Student: The target is a mannose-6-phosphate isomerase-like protein of the cupin superfamily, from Pseudomonadota, and the binder is a nanobody.
Target sequence: MNNLADLPSDAAKLRFSMRNLPLLEGGATMDLLGLAPALWAHSKVYSTGGENALHSHDIEDHVFLILQGEATFHFGDGSTTDVRAFEGVTVPRGTRYRFHANEAGGNLVMFRVGAALVKDSSDLDPKFAIPREALQSRSDSQGQYAAGDAKKNGVASQPTVFKPGAFFAAD
Starting nanobody, the first reference: QVQLVESGGGLVQPGRSLRLSCAASGYPVSRVNMAWYRQAPGKQRELVASITTIDLTIYADSVKGRFTISRDNGKNTVYLQMNSLKPEDTAVYYCNVLFVNYWGQGTQVTVSS

A model of the two together, with the target as the first chain:
Amino acid sequence: MNNLADLPSDAAKLRFSMRNLPLLEGGATMDLLGLAPALWAHSKVYSTGGENALHSHDIEDHVFLILQGEATFHFGDGSTTDVRAFEGVTVPRGTRYRFHANEAGGNLVMFRVGAALVKDSSDLDPKFAIPREALQSRSDSQGQYAAGDAKKNGVASQPTVFKPGAFFAAD
Amino acid sequence: QVQLVESGGGLVQPGRSLRLSCAASGYPVSRVNMAWYRQAPGKQRELVASITTIDLTIYADSVKGRFTISRDNGKNTVYLQMNSLKPEDTAVYYCNVLFVNYWGQGTQVTVSS
Repeated sequence: MNNLADLPSDAAKLRFSMRNLPLLEGGATMDLLGLAPALWAHSKVYSTGGENALHSHDIEDHVFLILQGEATFHFGDGSTTDVRAFEGVTVPRGTRYRFHANEAGGNLVMFRVGAALVKDSSDLDPKFAIPREALQSRSDSQGQYAAGDAKKNGVASQPTVFKPGAFFAAD
Repeated sequence: QVQLVESGGGLVQPGRSLRLSCAASGYPVSRVNMAWYRQAPGKQRELVASITTIDLTIYADSVKGRFTISRDNGKNTVYLQMNSLKPEDTAVYYCNVLFVNYWGQGTQVTVSS
């Protein structure tokens, strides 16, 4: 049985909120909302677009729920699906996918869960706040779409710039 | 824009302690993951500690057990307590949100006898 170091142990640490999540003029954010031994939840906010390159996660399943805006998900077989607020996508491990925000200048706001069984769930990456084993299982698939597919989008493709006074689900 | 002001650096002997502060304005530090980074001369900037919106703290291996990140939401401030300082901890320290390219001046920490 894995040792669950650093996990929340009381009700206050188990509660999370996406109310008043800062919105962006540029870039993207990803912030931890919850963590369990085999499951982690993040908020993701995009000002311009999502990931541009197909990739997969060998051991990690994902669920995305759109809370604001609209995204197009692209899969390795060339198929696509559009999702708007209160719609979502399940991405099983090994599925090649990418997505982008559809609205120019608008913010895409998503709730995302990742799940994986890892050898040491306490061995967390400080930047992504998930087990290193799950993070390291990512497989990039650069150049596997037709010419003209959405451009590559990494987290560092644009600086993150907060929009003053703008919040998701503001009080 | 978010404004982040680091302070608390200085010159200290090995084995001593320092506490760094990062005062933020523009939005609550409780609503995003916050981190401390450092950059030594001639080296790339590295993440040393992060604190998540649910108060989980995560550290680089080189500082585990010696450094503690924390925040005070009432003061909108993030701290880095640095104990048992070593010469290799000498660097300019920066605080920031994750996934950002904007950096302030930082605060210099020098560990030397």
Structures and verdicts on binding alike are computed from modelled interfaces, not measured. Numbering runs sequentially along each chain.

Student: The first mutant combines R31F and V32Q in CDR1 with V100L in CDR3. In the nanobody, R31 packs against the target's P22, V32 against P22 and D31, and V100 against T160. What happens?

Tutor: This mutant is expected to be a weaker binder, so the reference stays. F31 now rests on the target's N20, Q32 on P22 and F162, and L100 on T160 and F162. Those contacts don't explain the loss, and with three mutations together none can be singled out.

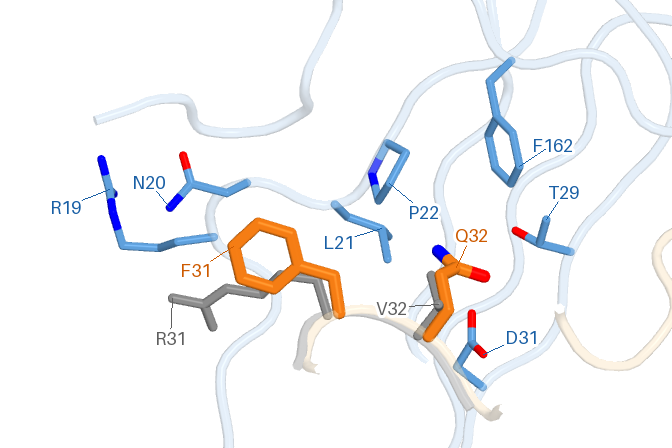
R31F and V32Q on the nanobody, old side chains gray and new ones orange, with target residues including N20, P22, D31 and F162 in blue. Each close-up shows one of several predicted models, with close polar atoms joined by dashes; the text counts only contacts that most of the models share.

Student: Next, R31F again, now with N33G in CDR1 and T52M in CDR2. N33 holds the target's D31 through its backbone and the backbone of L32 through its side chain, while T52 touches L32. Does this combination fare differently?

Tutor: Yes, it is expected to be a stronger binder and becomes the new reference. F31 packs on the target's N20, P22 and F167, G33 keeps the backbone hydrogen bond to D31, and M52 reaches A129 as well as L32. Extra nonpolar contact probably helps, though the three mutations share the credit.

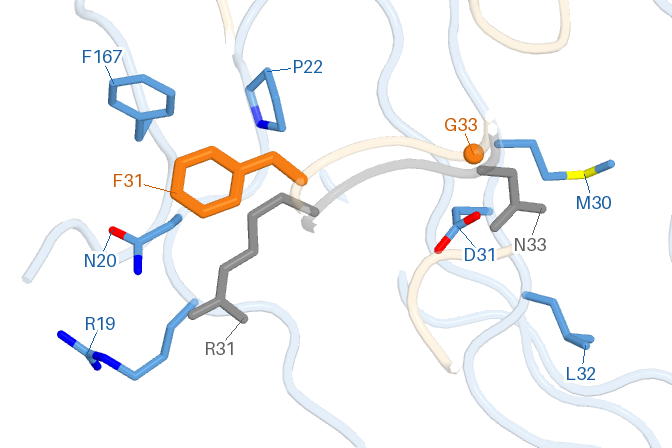
R31F and N33G on the nanobody, near target residues N20, P22, D31, L32 and F167.

Student: Now I58H alone, in CDR2. I58 packs on the target's L124, P126 and A129. Can histidine replace it?

Tutor: The prediction says no: this is expected to be a much weaker binder, and the reference stands. The model no longer settles on a confident placement for the interface. A likely reason is that histidine is more polar than isoleucine and suits this greasy patch poorly.

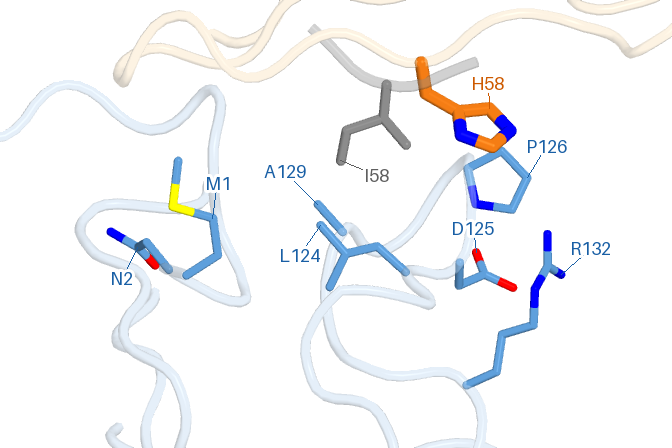
I58H on the nanobody, near target residues L124, P126 and A129.

Student: Then F99I, in CDR3. F99 lies against the target's M30, K127 and F128. Isoleucine is also hydrophobic, so is that enough?

Tutor: Apparently not, since the mutant is expected to be a weaker binder and is dropped. I99 touches the target's M30 and K151 but loses K127 and F128, even though its backbone bonds to T160. The smaller side chain, lacking an aromatic ring, probably fills the site less well.

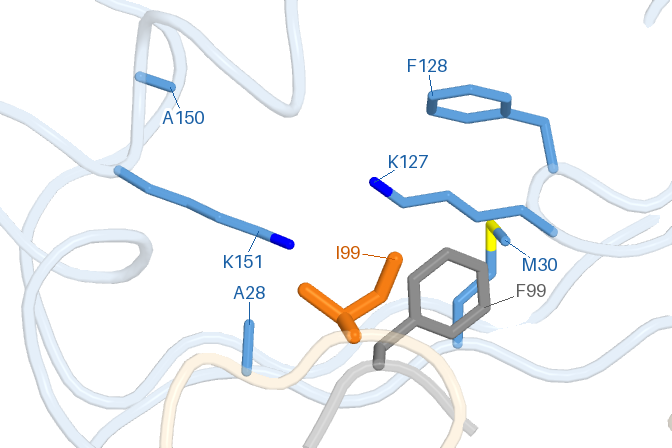
F99I on the nanobody, near target residues M30, K127, F128 and K151.

Student: What about Y59T, at the end of CDR2? Y59 only grazes the target's P126 and R132.

Tutor: It is expected to be about as strong a binder as the reference, which is kept. T59 makes no lasting contact with the target, while neighboring I58 picks up D125. Y59 seems to have had little contact to lose.

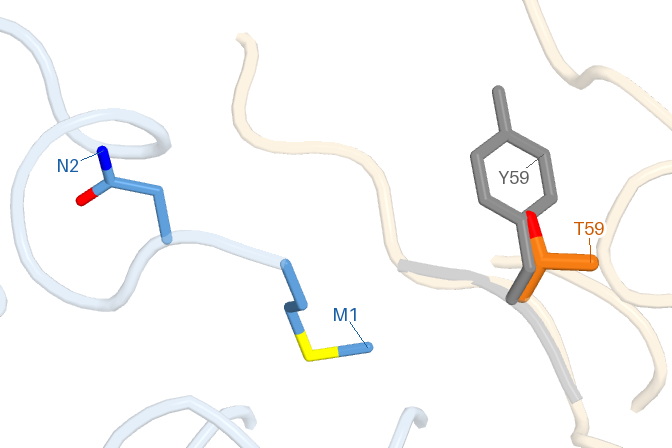
Y59T on the nanobody, near target residues M1 and N2.

Student: Y27N is next, in CDR1. Y27 packs on the target's P22, F162 and F167, and its side chain hydrogen-bonds to the backbone of K163. That looks like a lot to give up.

Tutor: Even so, the mutant is expected to match the reference as a binder, and the reference remains. N27 keeps only the contact with the target's P22. The contacts alone would suggest a loss, so they don't explain this result.

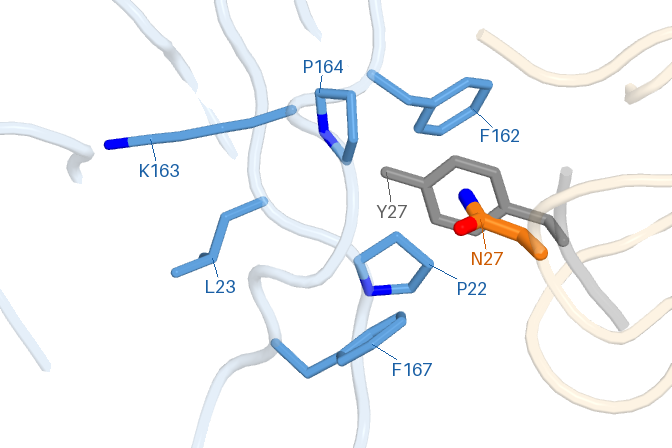
Y27N on the nanobody, near target residues P22, F162, K163 and F167.

Student: Now a small change in CDR2, S50G. The side chain of S50 hydrogen-bonds to the backbone of the target's P126.

Tutor: Small as it is, it is expected to yield a much weaker binder, and it is not carried forward. Glycine has no side chain to make that bond, and G50 has no steady contact with the target. Nearby, L47 loses K127, while M52 and I58 both lose A129. The missing hydrogen bond is a plausible cause.

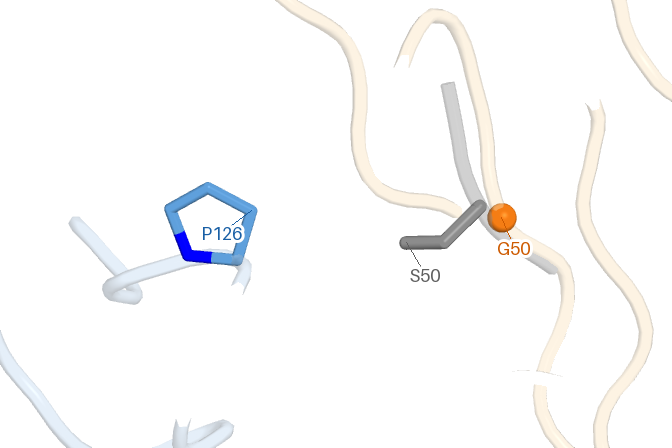
S50G on the nanobody, near target residue P126.

Student: The next mutant joins Y27H and V32L in CDR1 with I54N in CDR2. Y27 has the contacts we just discussed, V32 packs on the target's P22 and F162, and I54 on L32 and L33.

Tutor: Together they are expected to make a weaker binder, leaving the reference in place. H27 keeps only the target's P22, L32 of the nanobody keeps only F162, and N54 merely brushes L32, L33 and G34. Putting polar asparagine beside leucines may hurt, but no single mutation is isolated here.

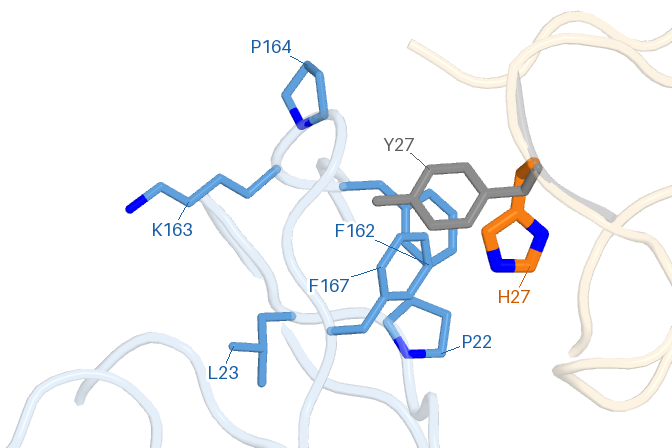
Y27H on the nanobody, near target residues P22, F162, K163 and F167.

Student: Consider F31K, V32L and G33Q, all in CDR1. F31 packs on the target's N20, P22 and F167, V32 on P22 and F162, and the backbone of G33 bonds to D31.

Tutor: The trio is expected to be neither a stronger nor a weaker binder, so the reference is kept. K31 hardly meets the target's N20 and P22, and the nanobody's L32 touches F162. Q33, however, hydrogen-bonds through its side chain to the backbones of M30 and L32 and packs on D31. Those new polar contacts may offset the losses, including T53's contact with D31.

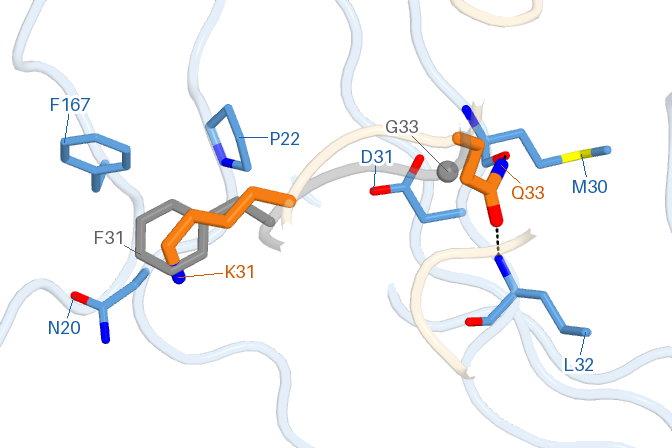
F31K and G33Q on the nanobody, near target residues N20, P22, M30, D31, L32 and F167.

Student: T53N, in CDR2, comes next. T53 is bound to the target's D31 through both backbone and side chain, and packs on it too.

Tutor: This mutant is expected to be a weaker binder and is set aside. N53 loses everything it had with D31 and only skims the target's L32, and Y27 loses F167. Asparagine is also polar, but its larger side chain may not fit as threonine does.

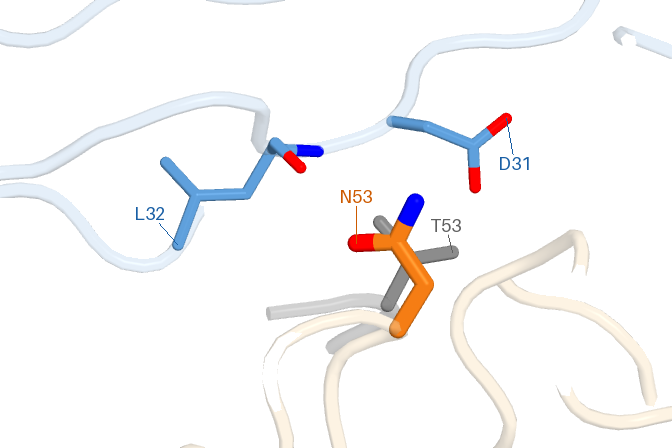
T53N on the nanobody, near target residues D31 and L32.

Student: V32Q returns, this time alone. V32 packs on the target's P22 and F162. It was in the first mutant, so does it fail again?

Tutor: No, against this reference it is expected to be a stronger binder, and it becomes the new reference. The side chain of Q32 now hydrogen-bonds to the backbone of the target's M30, a bond absent from the first mutant and impossible for valine's side chain. In CDR3, F99 gains T29, N101 gains a backbone-to-backbone bond with T160, and Y102 gains V161. V2 and Y27 lose some contact, but the new polar bond likely outweighs that.

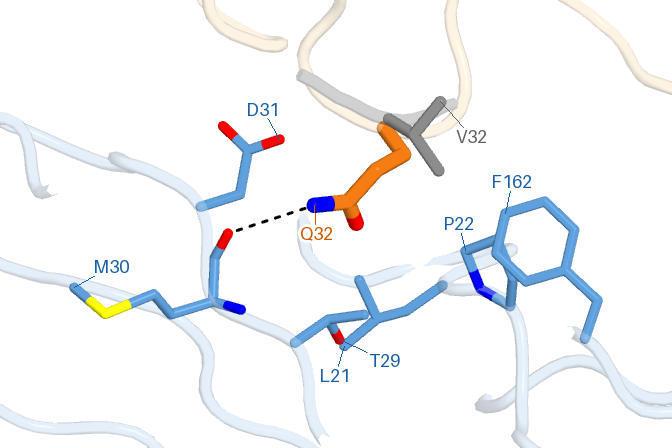
V32Q on the nanobody, near target residues P22, M30, D31 and F162.

Student: Back to CDR3 with F99D. F99 packs on the target's T29, M30, K127 and F128, and its backbone bonds to T160. Could an acid pair with K127?

Tutor: The model shows no such pairing, and the mutant is expected to be a much weaker binder. The reference holds. D99 keeps the backbone bond to the target's T160 but loses all the packing, and Y102 loses F162. A short, charged side chain is a poor stand-in for a large aromatic one.

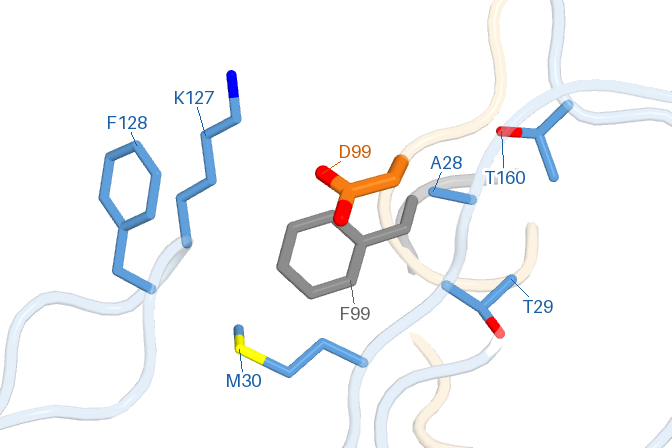
F99D on the nanobody, near target residues T29, M30, K127, F128 and T160.

Student: Another triple: S50N and L56P in CDR2, with Y102H in CDR3. S50 bonds to the backbone of the target's P126, L56 packs on L32, and Y102 packs on V161 and F162 while its side chain bonds to the backbone of F162.

Tutor: That combination is expected to be a much weaker binder, so nothing is carried forward. N50 keeps its bond to the target's P126 and P56 moves to L35 and L124, but H102 has no steady contact. Losing tyrosine's contacts may matter most, though the three changes can't be separated.

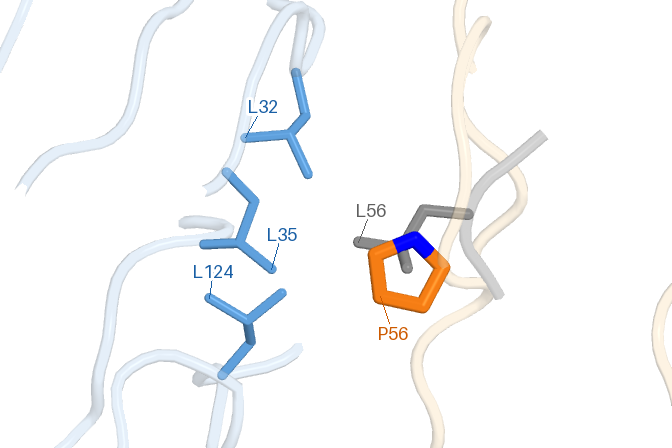
L56P on the nanobody, near target residues L32, L35 and L124.

Student: Now L56E, F99H and Y102P together. The old residues have the contacts already described: L56 with the target's L32, F99 with its hydrophobic patch and T160, and Y102 with V161 and F162.

Tutor: Again a much weaker binder is expected, and the reference is unchanged. E56 touches the target's L32, L35 and L124, H99 keeps only K127 and the backbone bond to T160, and P102 makes no steady contact. S50 also loses its bond to P126. Reduced packing in CDR3 is a likely contributor, but blame is shared.

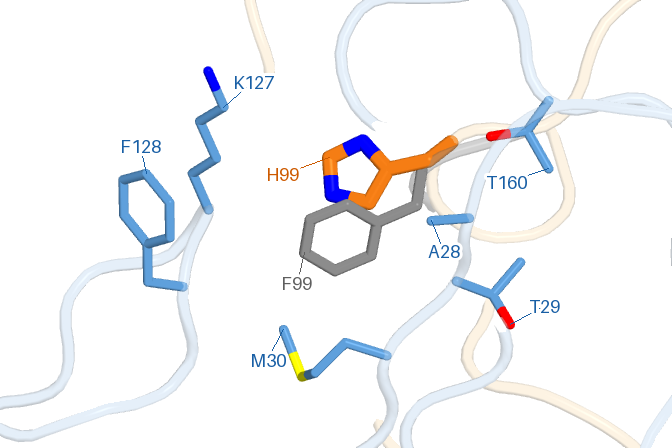
F99H on the nanobody, near target residues T29, M30, K127, F128 and T160.

Student: F99E on its own? Glutamate is longer than aspartate, so perhaps it reaches more of the target.

Tutor: It does, packing on M30 and K127, yet it is still expected to be a weaker binder than the reference, which stays. Gone are the contacts with the target's T29 and F128 and the backbone bond to T160, and Y102 loses F162. As with aspartate, a charge probably suits this largely hydrophobic site badly.

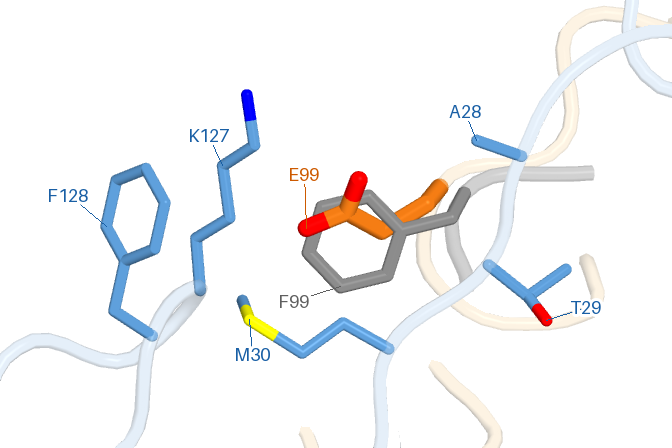
F99E on the nanobody, near target residues T29, M30, K127 and F128.

Student: In CDR2, M52V. M52 packs on the target's L32 and A129. Both side chains are hydrophobic, so is this a mild change?

Tutor: Not by prediction: a much weaker binder is expected, and the mutation is dropped. V52 touches the target's L32 but not A129, and the whole nanobody shifts its position. Q32 loses M30, F31 loses F167, and T53 loses its backbone bond to D31. Valine is probably too short to fill methionine's place.

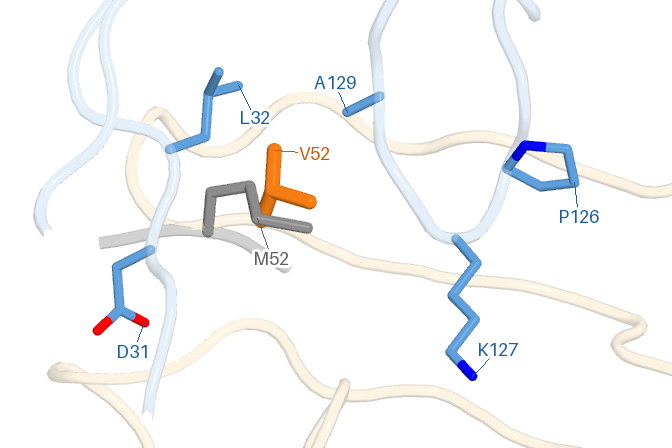
M52V on the nanobody, near target residues L32 and A129.

Student: Y102W keeps an aromatic ring in CDR3. Does it keep Y102's hold on the target's V161 and F162?

Tutor: It doesn't, and the mutant is expected to be a weaker binder, leaving the reference as it was. W102 has no steady contact with the target, and N101 loses its backbone bond to T160. Tryptophan's bulk may simply not fit there.

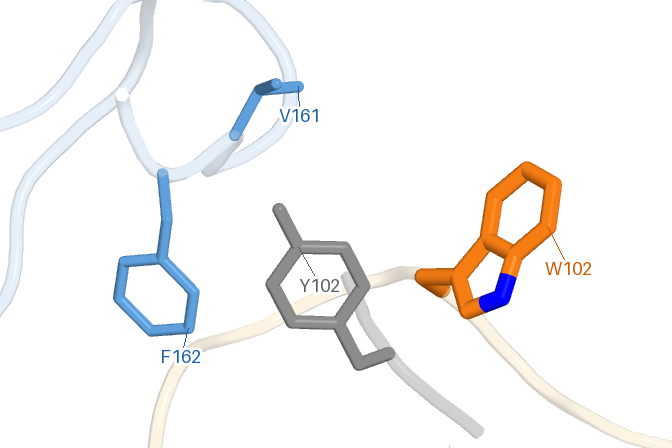
Y102W on the nanobody, near target residues V161 and F162.

Student: Lastly L98Y, also in CDR3. L98 packs only on the target's K127, so there seems to be room for gains.

Tutor: Contacts are gained, yet a weaker binder is expected, and the reference remains. Y98 packs on the target's M30, D31 and K127, and its side chain bonds to the backbones of K127 and A129. Meanwhile S50 loses its bond to P126, and V100 and Y27 lose F162. The larger side chain may disturb its neighbors, at a cost greater than its own gains.

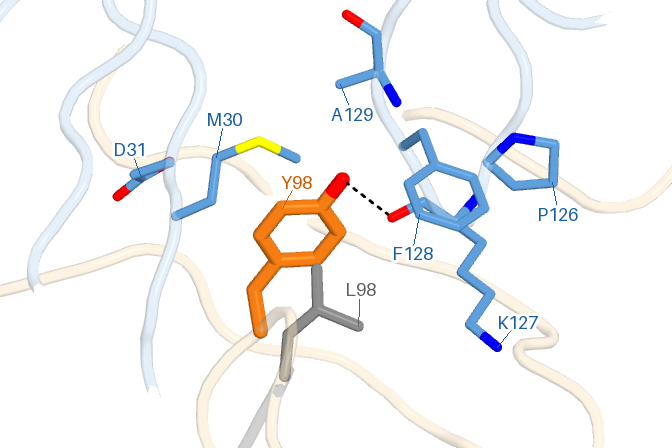
L98Y on the nanobody, near target residues M30, D31, K127 and A129.

Student: So which design is the overall best?

Tutor: The V32Q mutant, which carries R31F, V32Q, N33G and T52M relative to the start. It is expected to be a much stronger binder than the starting nanobody.
Final nanobody: QVQLVESGGGLVQPGRSLRLSCAASGYPVSFQGMAWYRQAPGKQRELVASIMTIDLTIYADSVKGRFTISRDNGKNTVYLQMNSLKPEDTAVYYCNVLFVNYWGQGTQVTVSS

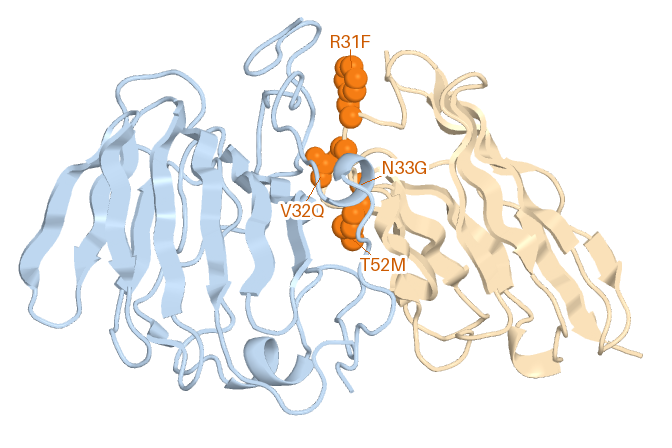
The whole final complex, target pale blue and nanobody pale orange, with the side chains that differ from the start as orange spheres.

Student: What does this target want from a binder, then?

Tutor: The predictions favor a hydrophobic surface with a few well-placed polar contacts. In CDR3, position 99 wants phenylalanine against the target's T29, M30, K127 and F128; isoleucine and both acids fare worse, and histidine fails in company. Position 102 favors tyrosine at V161 and F162, and tryptophan is no substitute. Leucine is preferred to tyrosine at 98.

In CDR2, keep isoleucine at 58 for L124, P126 and A129, and methionine at 52 for L32 and A129, where valine falls short. Small polar residues matter too: serine at 50 for the backbone of P126, and threonine at 53 for D31. Leucine at 56 is best left alone, though its replacements were only tried in company.

CDR1 is more forgiving. Glutamine at 32 is favored when it can reach the backbone of M30, as it does in the final design but not in the first mutant. Phenylalanine at 31 and glycine at 33 belong to the best design, but their separate effects are unknown. Positions 27 and 59 each tolerate a single change to a smaller polar residue.

Above all, avoid charge at 99, avoid losing the side chain at 50, and don't judge a mutation by its own new contacts alone: L98Y gains several and is still predicted to bind less well.